Client: What surface does this minibinder cover on its target, the DUF6957 domain-containing protein from Pseudomonas?

Target: MTMELLPFFEMISLEGQSMAGASSRAASAIEQKLRASGKPWCAVSGWVLIDMVSPDGAVPLPEPMLPMIMYAHHVQIDNSHRLRGGDSVMSGFATSYNQDGVFETAGTIYILMGRGFRKEADASVVRAAQLRLSDTTLTS

Starting binder: SEEEMYLEITRSYINELIYMANELLADSFWRRKNMPGEKEHYSKLIAYLQRKKRSLQRMLAETEEKLRQ

The two are predicted to dock like this:
Amino acid sequence: MTMELLPFFEMISLEGQSMAGASSRAASAIEQKLRASGKPWCAVSGWVLIDMVSPDGAVPLPEPMLPMIMYAHHVQIDNSHRLRGGDSVMSGFATSYNQDGVFETAGTIYILMGRGFRKEADASVVRAAQLRLSDTTLTS
Amino acid sequence: SEEEMYLEITRSYINELIYMANELLADSFWRRKNMPGEKEHYSKLIAYLQRKKRSLQRMLAETEEKLRQ
């Protein structure tokens, strides 16, 4: 039972390729723009980007979805009103990601605050984690 | 301050990950002792988890040092 958590522990660990995210100043500017847009958004910290890989190379997803998700250990600001402060979150599949620290899914925009990481995980591990952990864009 | 709040939150994450590493280590030690055909596998896993834990502990120490400043 506990060994079933090993792939998840590896997936969410704060290590991998070091990535820059949004500074506090840049995040405030992004938040101001997003408040006007009406799309749900969250500011998160302690985040990792997870590229999904498969032994056969293909990860079938409908466009415009990319084989990438985000996990964050802390939700700092939640404009979607679906999370309690301090919650961790696992995103749905990205529809876009940029170097300014904006990670967008179909339902939610995530502002990636501060430094984070980028790593790969097997698609089966990611899908199992999505089923086990409620995603803020997919839960009530 | 905002930086202090960020550092306190970071400390909390790192402690959570250390807790998970400790749980996995405890289970791995038990399996190494009780599953003799898999002793080499769990010895390698223990070494790996110990390295991960040490890295997390260094990050924790750096975070705590910044909080003291």
């Amino acid at each position: 039972m506990t060994m079933e958590l090993l792939p998840f522990f590896e997936m969410i660990s704060l290590e991998g390729q070091s990535m820059a995210g949004a500074s506090s100043r840049a995040a405030s500017a992004i938040e101001q723009k997003l408040r006007a847009s009406g799309k749900p958004w969250c500011a998160v910290s302690g985040w990792v980007l997870i590229d999904m890989v498969s032994p056969d190379g293909a990860v079938p997803l409908p466009e415009p979805m990319l084989p990438m998700i985000m996990y964050a250990h802390h939700v700092q600001i939640d404009n979607s009103h679906r999370l309690r402060g301090g919650d961790s979150v696992m995103s749905g599949f990205a529809t876009s990601y940029n170097q300014d620290g904006v990670f967008e899914t179909a339902g939610t925009i995530y502002i990636l605050m501060g430094r984070g990481f980028r790593k790969e995980a097997d698609a089966s591990v990611v899908r199992a984690a999505q089923l086990r952990l409620s995603d803020t864009t997919l839960t009530s | 301050s905002e930086e202090e709040m960020y550092l306190e939150i970071t400390r909390s994450y790192i402690n959570e990950l250390i807790y998970m590493a400790n749980e996995l280590l405890a289970d791995s030690f038990w399996r190494r002792k009780n599953m003799p055909g898999e002793k080499e596998h769990y010895s390698k896993l223990i070494a790996y988890l110990q390295r991960k834990k040490r890295s997390l502990q260094r990050m924790l120490a750096e975070t705590e040092e910044k909080l003291r400043q």

Consultant: Two binder helices cover the target's N-terminal helical region, the following loop and neighbouring strands. All structures and binding effects here are computed and await experimental testing.

Client: Would ordering L17E give me a better binder?

Consultant: No, a far worse one is predicted. The binder's Leu17, in helix 1, packs against target Ile12, Ser13, Leu14 and His73. Glutamate yields no reliable pose, probably because burying charge in this largely nonpolar patch is costly.

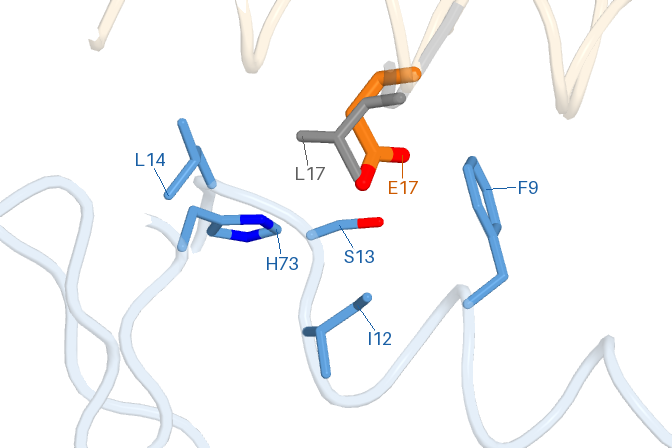
L17E overlaid on the earlier pose near Ile12, Leu14 and His73, with the old side chain gray, the new orange and target residues blue. Dashes in these pictures mark polar contacts in a single prediction; the description keeps to bonds found in a majority of the models.

Client: Does Y13T with L49Q bind less or more avidly than the parent, our best design so far?

Consultant: Less avidly, by prediction. Binder Tyr13 hydrogen-bonds to the backbone of target Ser45 and His74, while Leu49 in helix 2 touches target Phe9. The variant's placement is uncertain; threonine's shorter reach or glutamine's polarity could be responsible.

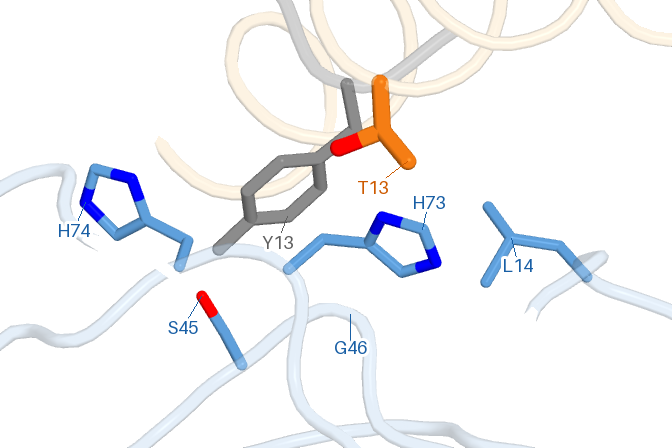
Y13T beside target Ser45, Gly46, His73 and His74.

Client: True or false: M20I would favor binding.

Consultant: False; it is expected to disfavor binding. Binder Met20 lies against target Phe8, Phe9 and Ile12, and isoleucine gives no dependable pose. Both are hydrophobic, so methionine's flexible, unbranched shape may matter.

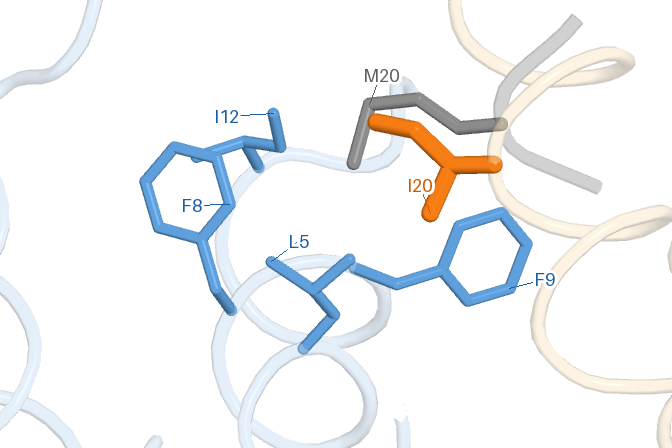
M20I beside target Phe8, Phe9 and Ile12.

Client: True or false: Y6E with F29H would boost affinity.

Consultant: True, predicted affinity rises greatly, and this becomes the parent. Binder Tyr6 grazes target Ser45 and Arg115, whereas Glu6 grazes Ser24. Neither residue at position 29 makes steady contact. These contacts don't explain the gain, and neither mutation can be credited alone.

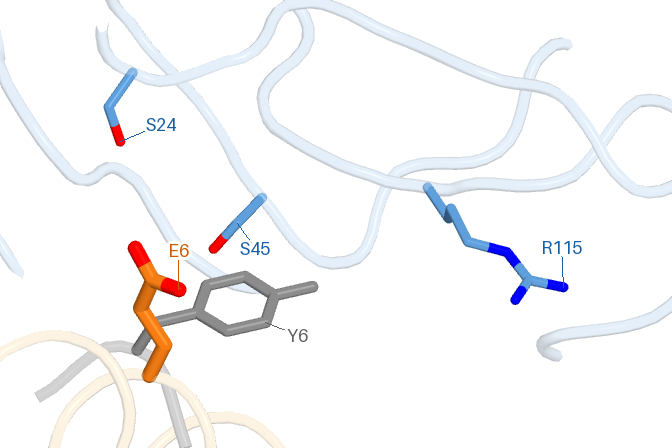
Y6E with target Ser24, Ser45 and Arg115.

Client: Tag M20I with D27E as better, worse or a tie.

Consultant: Worse, in the predictions. Binder Ile20 keeps target Phe9 but loses Phe8. Further along helix 1, Asp27 touches target Met3, and the longer glutamate adds Thr2. M20I's earlier result makes it a suspect, but D27E's share is unknown.

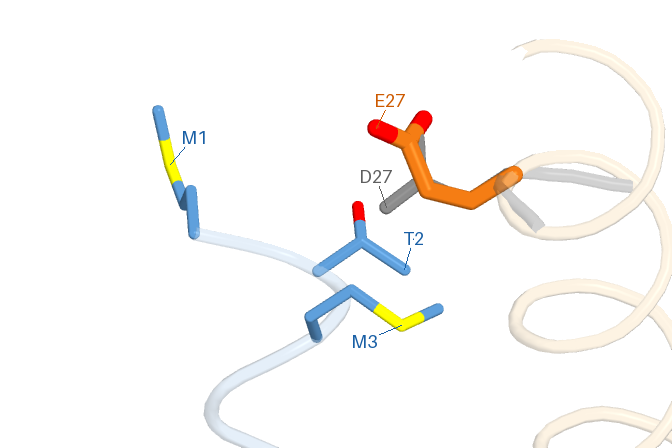
D27E beside target Met1, Thr2 and Met3.

Client: How does E23Y with Y48W stack up against the parent?

Consultant: Far behind in modelled binding. Binder Glu23 has no steady contact, but Tyr48 in helix 2 packs against and hydrogen-bonds to target Glu10. No convincing pose emerges. Losing that hydroxyl could hurt, as could added bulk at either position.

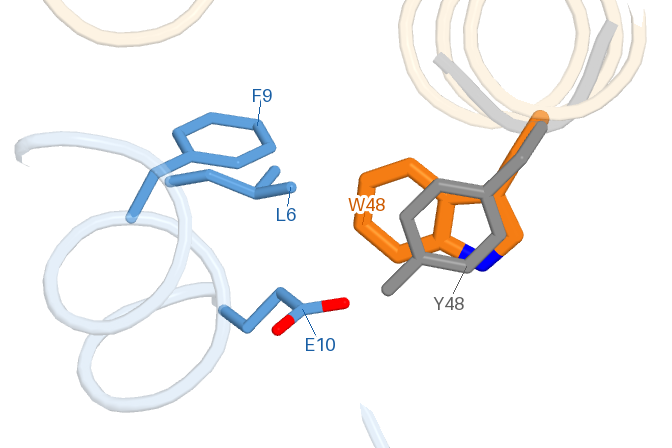
Y48W overlaid on the earlier pose near target Leu6, Phe9 and Glu10.

Client: Would ordering Y42G with K52I get me a better binder?

Consultant: No, a much worse one is expected. In helix 2, Lys52 touches target Phe9 and forms a salt bridge with Glu15. Isoleucine cannot pair charges, and meets Phe9, Ile12 and His73 in a different pose. Glycine loses Tyr42's faint contact with target Met3 and may also loosen the helix.

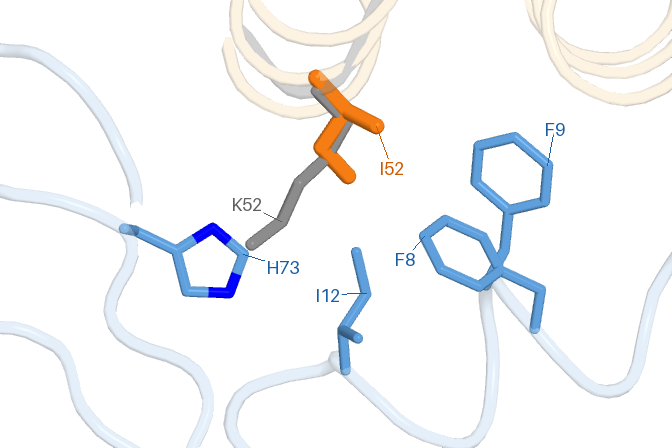
K52I near target Phe8, Phe9, Ile12 and His73, with the old binder overlaid on the new pose.

Client: Does D27W bind less or more avidly?

Consultant: Less avidly, as computed. Tryptophan touches target Thr2 as well as Met3, but binder Arg31 loses Met3 and Leu49 loses Phe9. The large ring may disturb the fit beyond its own site.

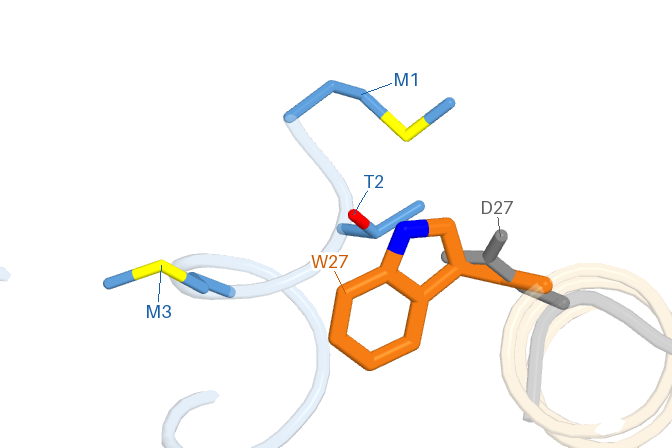
D27W beside target Met1, Thr2 and Met3.

Client: True or false: M5E would favor binding.

Consultant: False; predicted binding is about unchanged, so the parent stays. Neither methionine nor glutamate steadily touches the target from this spot early in helix 1, which probably explains the tolerance.

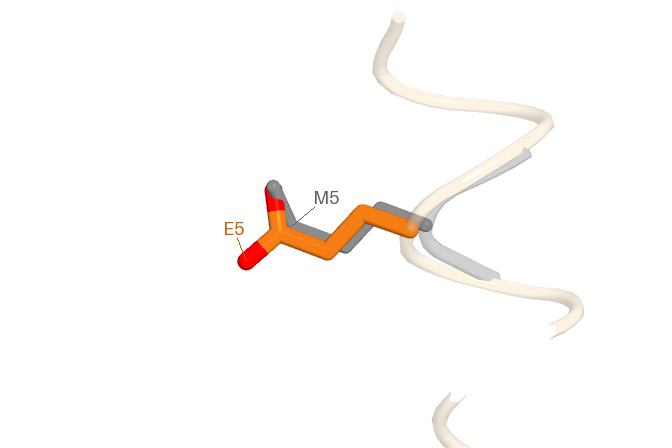
M5E, with no target residue close enough to draw.

Client: True or false: D27H with Y42F would boost affinity.

Consultant: False; computed affinity falls sharply. Neither new binder residue holds the old contact with target Met3, and Arg31 lets go too. That suggests this end of the interface loosens, though either mutation could contribute.

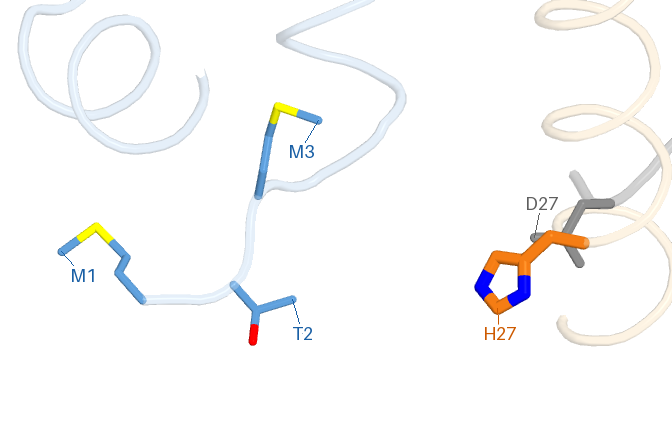
D27H beside target Met1, Thr2 and Met3.

Client: Better, worse or a tie for D27F with R31H?

Consultant: Far worse, by prediction. Both binder positions give up target Met3: Phe27 only brushes Thr2, and His31 has no steady partner. Binder Met20 gains target Leu5, but Leu49 loses Phe9. The rings apparently fit this edge poorly as a pair.

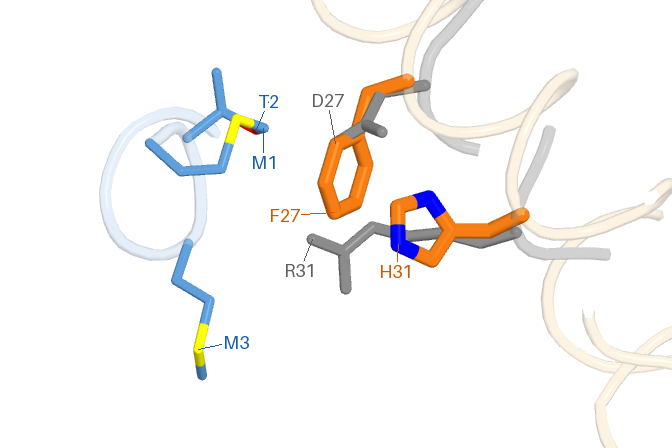
D27F and R31H near target Met1, Thr2 and Met3.

Client: How does D27M with R31I compare with the parent?

Consultant: It is predicted to trail badly. Again both lose target Met3, with binder Met27 just skimming Leu5. Binder Leu49 also comes off Phe9, and Lys52 stops packing against Glu15. Hydrophobicity alone seems no substitute for the original pair's fit.

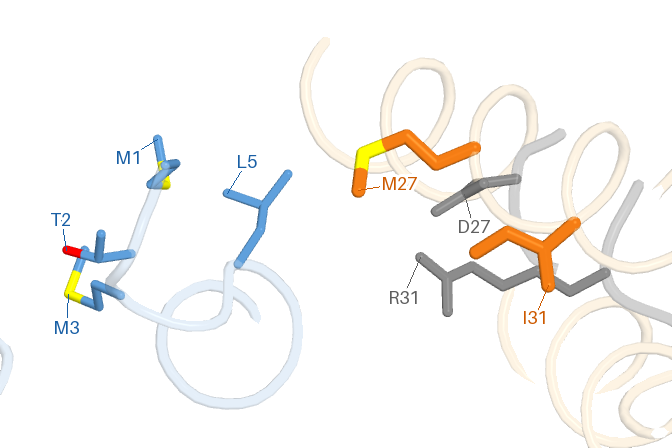
D27M and R31I near target Thr2, Met3 and Leu5.

Client: Would M20F with M59Q be a better binder to order?

Consultant: No, it is modelled as far worse. Binder Phe20 keeps target Phe9 but trades Phe8 for Ile12. In helix 2, polar glutamine drops Met59's contact with target Leu14. Binder Asp27 gains a hydrogen bond to Thr2, yet it and Arg31 lose Met3. This round cannot separate the two mutations.

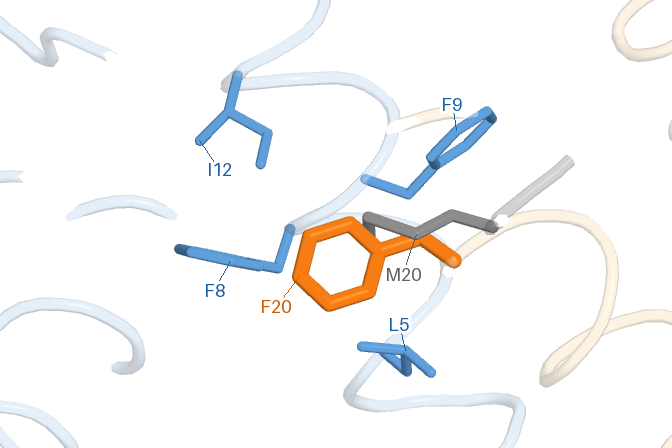
M20F beside target Phe8, Phe9 and Ile12.

Client: Does E16L bind less or more avidly?

Consultant: More avidly, by prediction, so it joins the parent. Binder Glu16 in helix 1 has no steady contact, whereas leucine packs against target His73, plausibly giving that ring a nonpolar surface to rest on. Binder Ser12 gains a hydrogen bond to His73, Glu6 gains one to Arg115's backbone, and Ile9 reaches Ser45. In exchange, Leu17 leaves His73, and Tyr48 and Lys52 lose packing with Glu10 and Glu15, respectively.

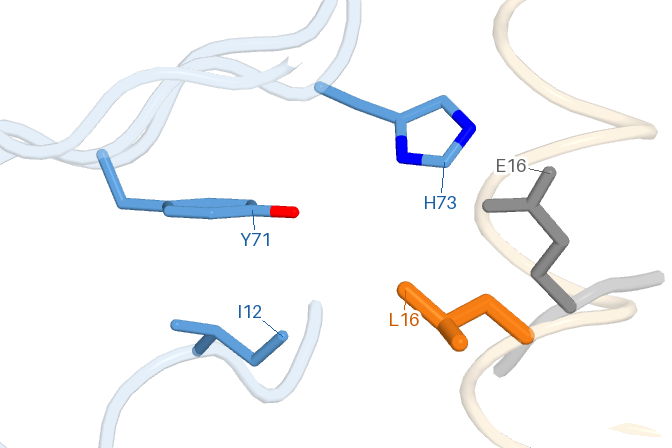
E16L beside target Ile12, Tyr71 and His73.

Client: True or false: A21N with L49P would favor binding.

Consultant: False; it is expected to disfavor binding strongly. Binder Ala21 and Leu49 contact target Phe9 from separate helices, and the variant has no trustworthy pose. Asparagine brings polarity against that ring and proline tends to break helices, so either could be responsible.

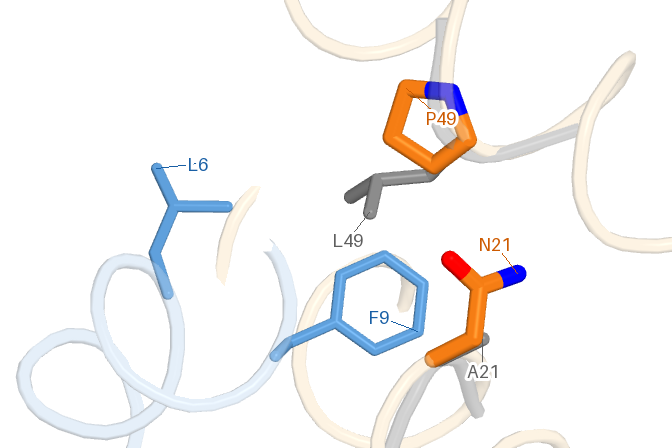
A21N and L49P overlaid on the earlier pose near target Leu6 and Phe9.

Client: True or false: E6H with Y48F would boost affinity.

Consultant: False; predicted affinity drops steeply, and the model cannot place the binder with confidence. The mutations remove binder Glu6, which hydrogen-bonds to target Arg115's backbone, and the hydroxyl of Tyr48, now only grazing Glu10. The lost bond is a plausible cause, but is not isolated.

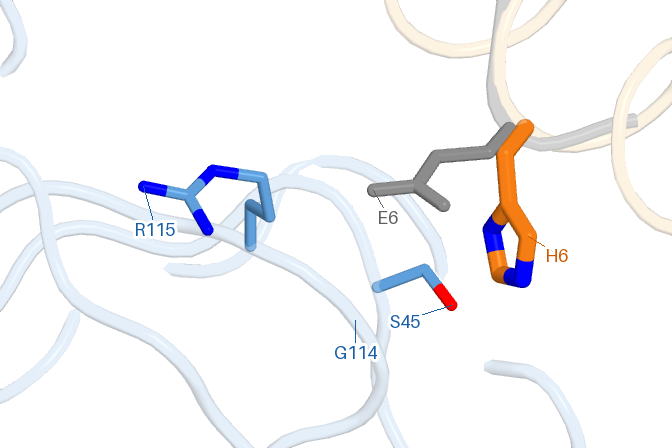
E6H overlaid on the earlier pose near target Ser45, Gly114 and Arg115.

Client: Which design is best overall?

Consultant: The one carrying Y6E, F29H and E16L, predicted to bind far better than the start, with a confidently modelled interface.

Final binder: SEEEMELEITRSYINLLIYMANELLADSHWRRKNMPGEKEHYSKLIAYLQRKKRSLQRMLAETEEKLRQ

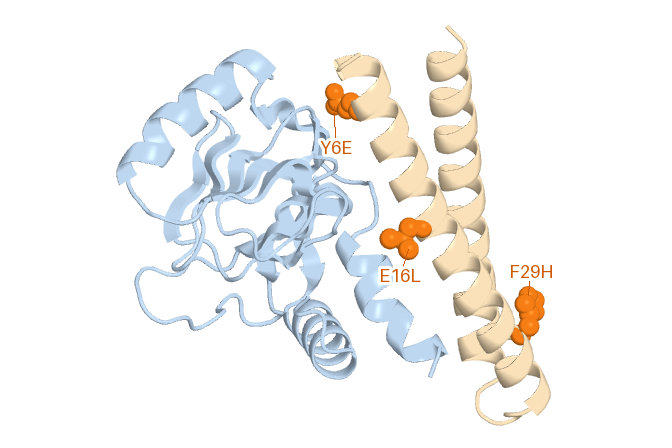
The final complex, target pale blue and binder pale orange, with changed side chains as orange spheres.

Client: So what does this target want from a binder?

Consultant: The predictions favor a nonpolar core around target Phe9, Ile12 and Leu14, supplied by binder Leu17, Met20, Ala21, Leu24, Leu49 and Met59. Against the strands, they favor leucine at 16 on His73, with aromatic Tyr13 alongside. At the edges, they favor keeping Asp27 and Arg31 against target Met3, positive Lys52 opposite Glu15, Glu6 near Arg115, and Tyr48.

They disfavor charge at 17, isoleucine at 20 and tryptophan at 27. Other replacements at 27 and 31, and glycine or proline in helix 2, also look risky, though that evidence comes only from paired mutations.